# Substitutions in a minibinder against a peptidase M50 protein

The target was a bacterial peptidase M50 domain-containing protein.

Target sequence: MINQWLKGIRKTASRIQLFLLLILSSPHAPADLSKTLTGGWISVGTLGMLLTHEAGHMGVAAAMGIDADIDDFTVVYPGKNLTPRQQLRIASAGFQTQWLLSEVAFKYLNDGEIARRSLAAGAIITHLGISATYLTFLKDHEDGDIMGIANALGRNKDLVAALVAFPALLDTWRLLGNPPTWVPSLSAASKGLMATWVWSW

Starting binder sequence: LSEIEELEILKEGVEGLIIMVKEPLANATSPKMIKFPSSFIAFLYWLKYLIEKEIERKKKEAAQ

Predicted starting complex, target first:
Amino acid sequence: MINQWLKGIRKTASRIQLFLLLILSSPHAPADLSKTLTGGWISVGTLGMLLTHEAGHMGVAAAMGIDADIDDFTVVYPGKNLTPRQQLRIASAGFQTQWLLSEVAFKYLNDGEIARRSLAAGAIITHLGISATYLTFLKDHEDGDIMGIANALGRNKDLVAALVAFPALLDTWRLLGNPPTWVPSLSAASKGLMATWVWSW
Amino acid sequence: LSEIEELEILKEGVEGLIIMVKEPLANATSPKMIKFPSSFIAFLYWLKYLIEKEIERKKKEAAQ
Repeated sequence: MINQWLKGIRKTASRIQLFLLLILSSPHAPADLSKTLTGGWISVGTLGMLLTHEAGHMGVAAAMGIDADIDDFTVVYPGKNLTPRQQLRIASAGFQTQWLLSEVAFKYLNDGEIARRSLAAGAIITHLGISATYLTFLKDHEDGDIMGIANALGRNKDLVAALVAFPALLDTWRLLGNPPTWVPSLSAASKGLMATWVWSW
Repeated sequence: LSEIEELEILKEGVEGLIIMVKEPLANATSPKMIKFPSSFIAFLYWLKYLIEKEIERKKKEAAQ
């Protein structure tokens, strides 16, 4: 049962703060120093990707002179009426910056130093986790990125969620295996095409 | 490092993330307050499973 006083807690701030605190405060796996450093760098990569996604929303909104806030991993614009173009560009900006960082991270995933590779892996894992969460949990949220894109375009939210999650499906294969060359190419191309289209629309 | 060794390190990293998110969440008082972190943990368990399957596949290939 939900405690009455817990209903007074703001969802977005509490959930983001709790998630960040849990990431930053948890003990790592056993005493192997190499593995301890690896776990630490993976965690930094996770935090970096979460911040990059939210910074995308805030950065594009700021460039347009629009005040924005974050609620439950979504950008909200209290007291503002956005044009469909503004809404599309801001609502998708979190994924655009996330996609850019994910491609940088894939370039370093197999690069020599374990610390840099662990940082890249943490960023990629979190890119996949954000995409999975939006595909399943957050696509139905009225203030969510997927709903914001879908409403701006006048399109079905499930179609938008599938398009946004498509590169992440390919990127799971890129993380775990040695995919054929078309997999990285198609993932990167789909990210670039969707981002370019947003700014030409 | 070998491909198998890199996947083992990635798996341990995912296990570390699960621990970092799971242990403090055991003290949460509301399912709504933990819904996003719980969804992320569910994804991490699924990713761990996929890593384990890829390790098994690589070991099977190396044995042929």

All structures and effects on binding described here were computational predictions rather than measurements.

## Round 1

Changing binder leucine 10 to valine and phenylalanine 43 to alanine gave a poorer predicted binder than the starting design. Both substitutions removed hydrophobic bulk, from the first and second helix respectively. Neither design could be placed reliably on the target, so contacts could not explain the drop. The start remained the best design so far.

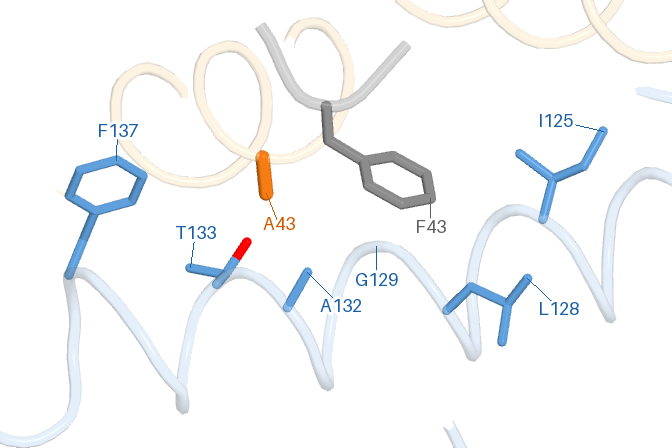
Binder phenylalanine 43 to alanine, with the old side chain in gray, the new one in orange, and target residues including Leu128, Gly129 and Ala132 in blue. The close-ups each come from a single predicted structure, whose polar contacts are dashed; the text goes by what most predictions agree on, which may be fewer bonds.

## Round 2

Leucine 10 to valine was tried again, now with isoleucine 19 to histidine, and computed binding went down. The binder's first helix received a shorter, beta-branched side chain and a polar ring. With the binding position still uncertain, the cause was unclear.

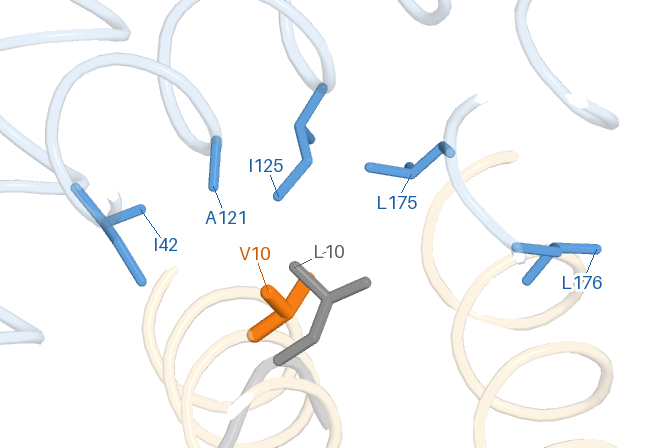
Binder leucine 10 to valine, with target Ala121, Leu175 and Leu176.

## Round 3

With leucine 17 to isoleucine and methionine 33 to arginine, predicted binding was weaker. One substitution moved a branch point toward the binder's backbone and the other added a positive charge, but there were no dependable contacts to interpret.

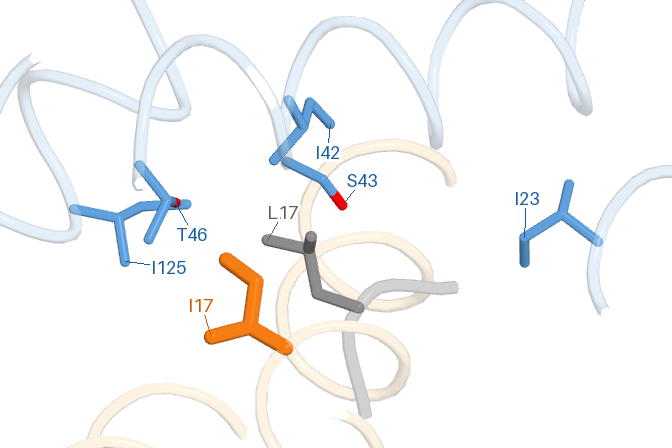
Binder leucine 17 to isoleucine, with target Ile42, Ser43 and Thr46.

## Round 4

Phenylalanine 43 to isoleucine and leucine 50 to glutamate together lowered computed binding. The binder's second helix lost an aromatic ring and exchanged a hydrocarbon side chain for an acid. Reduced nonpolar surface may have mattered, although the placement was too uncertain to tell.

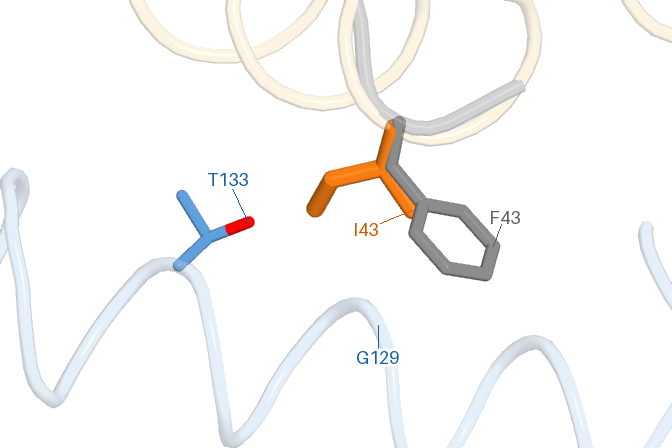
Binder phenylalanine 43 to isoleucine, with target Gly129 and Thr133 and the old binder overlaid on the new pose.

## Round 5

The design carrying glycine 13 to tyrosine and valine 21 to methionine was a poorer predicted binder. Both substitutions added bulk to the binder's first helix without establishing a clear binding position.

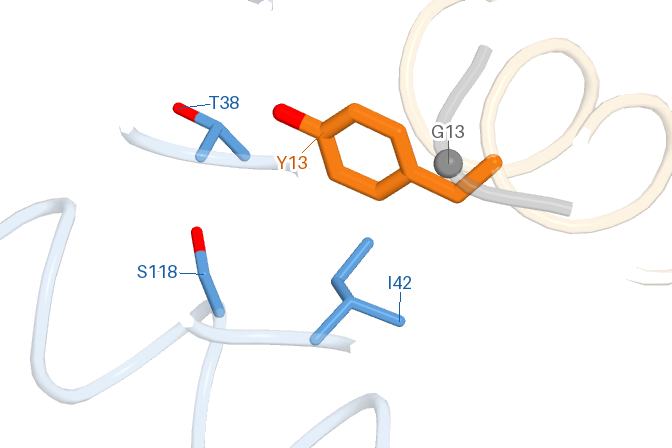
Binder glycine 13 to tyrosine, with target Thr38, Ile42 and Ser118.

## Round 6

After valine 14 to methionine and valine 21 to histidine, computed binding fell. Two compact binder side chains gave way to a flexible chain and a polar ring. The modelled complex was again too doubtful to supply a reason.

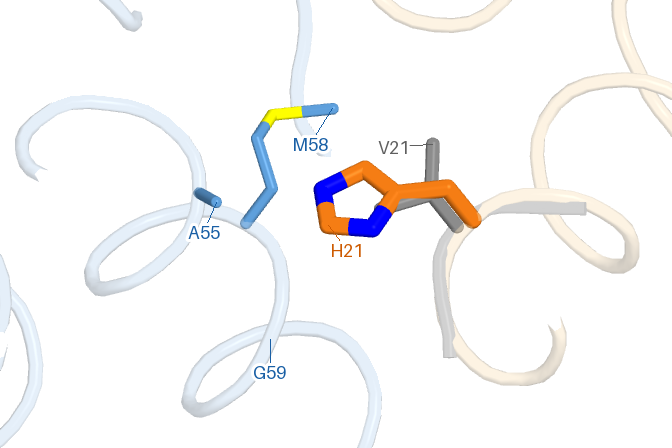
Binder valine 21 to histidine, with target Ala55, Met58 and Gly59 and the old binder overlaid on the new pose.

## Round 7

Changing phenylalanine 36 to isoleucine and glutamate 54 to tyrosine weakened predicted binding. The binder's second helix lost a ring in one place and gained one in place of a charge further along, with no trustworthy target contacts at either site.

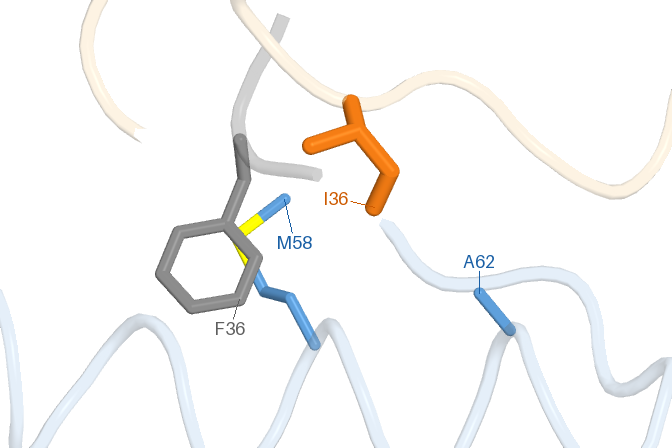
Binder phenylalanine 36 to isoleucine, with target Met58 and Ala62 and the old binder overlaid on the new pose.

## Round 8

Proline 24 to isoleucine and phenylalanine 36 to valine left computed binding essentially unchanged. Removing a proline can regularize a helix, but the binder still found no definite position. The substitutions may have been neutral or may have offset each other, and neither was kept.

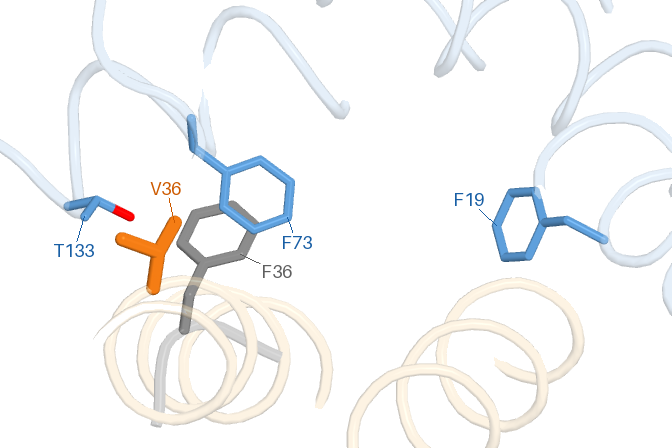
Binder phenylalanine 36 to valine, with target Phe19, Phe73 and Thr133.

## Round 9

Combining phenylalanine 36 to methionine with isoleucine 51 to tyrosine produced a poorer predicted binder. Its placement was unresolved, leaving no structural explanation. The starting sequence was still the best design so far.

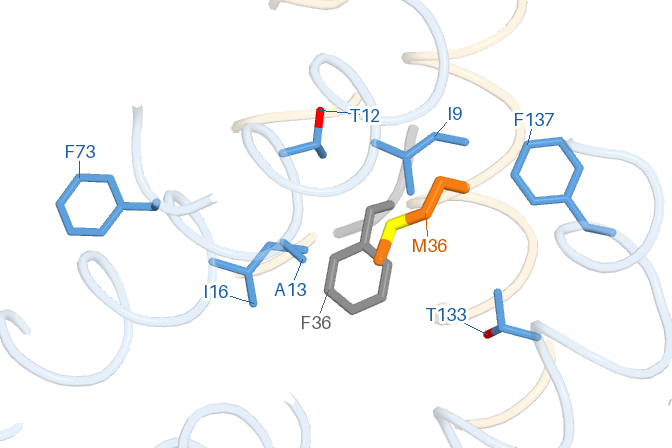
Binder phenylalanine 36 to methionine, with target Phe73, Thr133 and Phe137.

## Round 10

With isoleucine 9 to leucine and leucine 10 to arginine, predicted binding was far stronger. The binder now had a credible position on the target. Its Leu9 rested against target Ile114, while its Arg10 lay along target Leu109 and hydrogen-bonded to target Asn110 and the backbone of Leu175.

Arginine plausibly suited this spot because its hydrocarbon stem can cover nonpolar surface while its tip donates hydrogen bonds, which leucine and valine side chains cannot do. Leucine also favors a helix more than isoleucine does. Their contributions could not be separated, and both substitutions were carried forward.

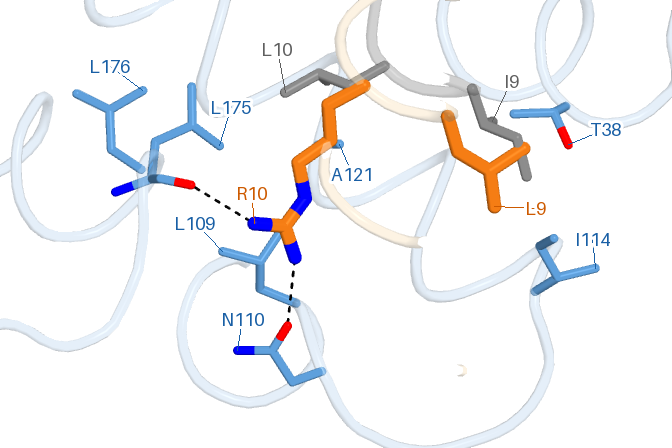
Binder isoleucine 9 to leucine and leucine 10 to arginine, with target Leu109, Asn110, Ile114 and Leu175.

## Round 11

When glycine 13 to phenylalanine and glutamate 23 to serine were added, computed binding went down sharply. Binder Gly13 had only grazed target Ile42, and binder Glu23 had hydrogen-bonded to target Ser26 and leaned on His28. After the change, the binder no longer had a reliable placement.

A large ring may not have fitted where glycine sat, consistent with the tyrosine tried in round 5. Serine may also have been too short to replace glutamate. Both substitutions were discarded.

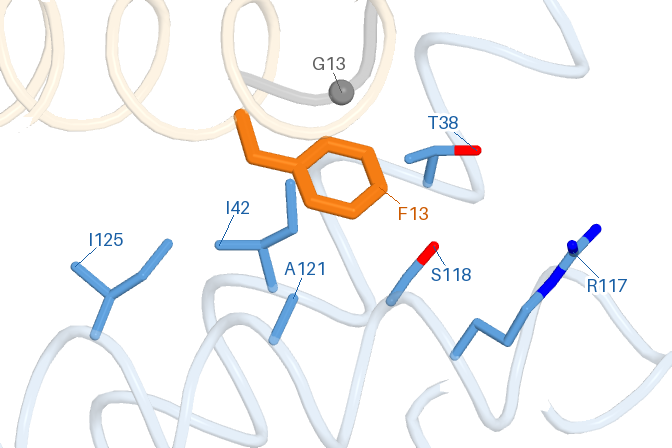
Binder glycine 13 to phenylalanine, with target Thr38, Ile42 and Ala121.

## Round 12

Glutamate 12 to phenylalanine and lysine 32 to phenylalanine made a far better predicted binder. Neither charged residue had held a consistent contact with the target. Binder Phe12 now lay against target Lys35, and binder Phe32 against target Leu138 and His141. Aromatic rings can cover a lysine's stem, a leucine or a histidine ring, so added buried surface was a likely reason, although neither substitution was tested alone.

The binder also shifted. Its Leu9 moved from target Ile114 to Ser34 and Lys35, and its Leu7 left target Leu176. Binder Arg10 lost its hydrogen bond to target Asn110 and approached the similarly charged target Arg117. Despite these apparent costs, this became the best design so far, and both phenylalanines were kept.

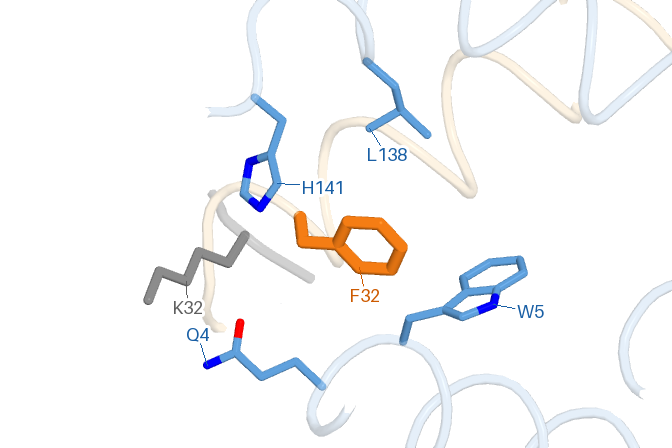
Binder lysine 32 to phenylalanine, with target Leu138 and His141 and the old binder overlaid on the new pose.

## Round 13

Following leucine 17 to isoleucine and lysine 35 to glutamine in the binder, predicted binding was much weaker. Binder Leu17 had nestled against target Ile42 and Thr46, whereas Ile17 found no lasting partner. Binder residue 35 moved from target Leu138 to Ile130 as the pose changed. Binder Leu9 also left target Ser34 and Lys35, and binder Arg10 lost a hydrogen bond to the backbone of target Leu109.

Leucine's shape may have mattered at position 17, since isoleucine also featured in the decline in round 3, but it had a partner substitution both times. Neither change was retained.

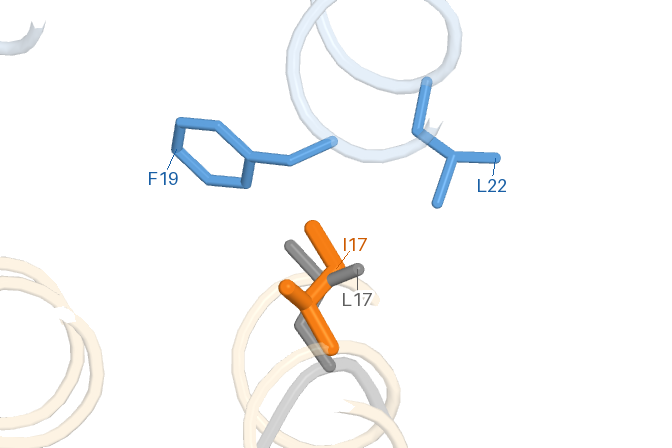
Binder leucine 17 to isoleucine, with target Phe19 and Leu22 and the old binder overlaid on the new pose.

## Round 14

Changing binder phenylalanine 32 to arginine and lysine 35 to valine sent computed binding steeply down. Binder residue 32 gave up target Leu138 and His141 for contact with Asp72 and a salt bridge to Asp143. Binder Lys35 had lain against target Leu138, but the shorter Val35 only brushed that residue and Phe137.

Elsewhere, binder Arg10 regained hydrogen bonds to target Asn110 and the Leu175 backbone and moved away from Arg117, while binder Leu9 lost target Ser34 and Thr38. The new polar interactions apparently did not make up for the lost packing, and the pair was dropped.

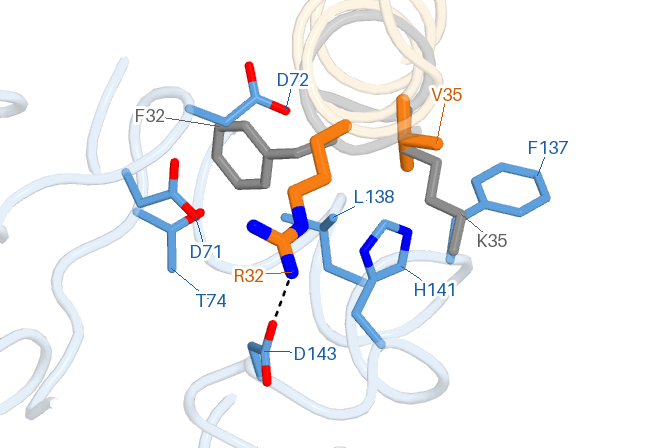
Binder phenylalanine 32 to arginine and lysine 35 to valine, with target Asp72, Leu138, His141 and Asp143.

## Round 15

Reverting leucine 9 to isoleucine and phenylalanine 32 to lysine gave a far poorer predicted binder. Binder residue 9 moved from target Ser34, Lys35 and Thr38 to Ile114, and binder residue 32 from target Leu138 and His141 to Asp72.

The pose shifted and recovered contacts seen in round 10. Binder Leu7 met target Leu176, and binder Arg10 bonded to target Asn110 and the Leu175 backbone instead of the Leu109 backbone. Binder Phe12 was still present, so it was evidently not enough to hold the round 12 arrangement. Neither reversion was kept.

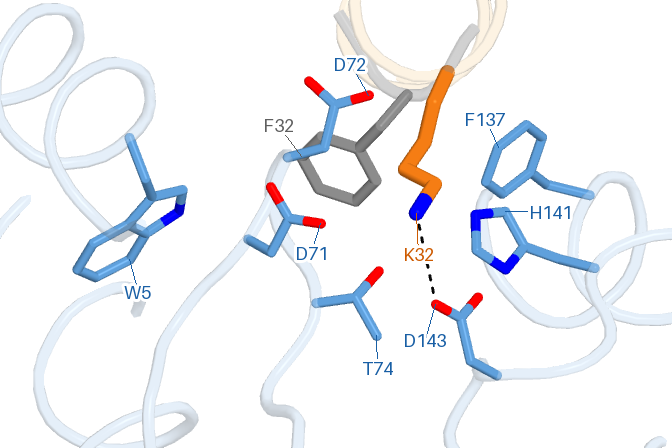
Binder phenylalanine 32 to lysine, with target Asp72, His141 and Asp143.

## The final design

The best design overall came from round 12. It carried isoleucine 9 to leucine, leucine 10 to arginine, glutamate 12 to phenylalanine and lysine 32 to phenylalanine. It was a far better predicted binder than the start, with a confidently modelled interface.

Final binder sequence: LSEIEELELRKFGVEGLIIMVKEPLANATSPFMIKFPSSFIAFLYWLKYLIEKEIERKKKEAAQ

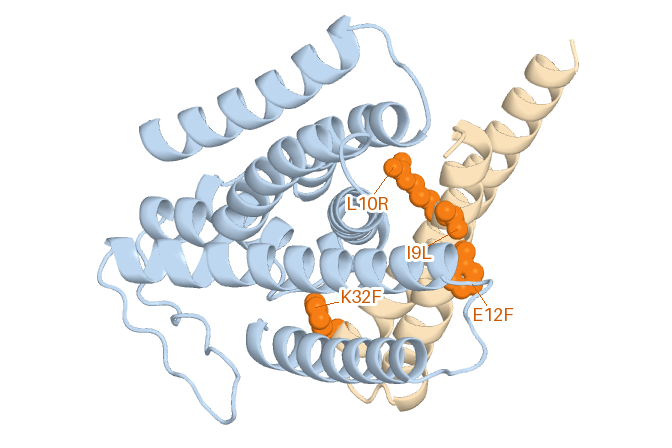
The whole final complex, with the target in pale blue, the binder in pale orange and side chains that differ from the start as orange spheres.

## What the predictions favored

The predictions favored a largely hydrophobic face spanning both binder helices. On the first, Leu9 and Phe12 covered the area around target Lys35, binder Leu17 met target Ile42 and Thr46, and binder Met20 met target Phe19 and Ser43. Long charged side chains supplied polar links: binder Glu6 formed a salt bridge with target Arg117, and binder Arg10 hydrogen-bonded to the backbone of target Leu109.

On the second helix, the preferred design had an aromatic ring at position 32, against target Leu138 and His141, with binder Lys35 alongside. Binder Phe36, Ser39, Phe40 and Phe43 lined the target helix from Thr126 to Thr133. Binder Leu47 reached target Ile125 and Leu175, and binder Leu50 reached target Leu176.

The predictions argued against a positive charge at binder position 32, even with a salt bridge available. They also disfavored large rings at 13, isoleucine at 17, shorter side chains at 35 and loss of the ring at 43. Because substitutions always came in pairs, and the early designs had uncertain poses, each of these single-position preferences remained an inference.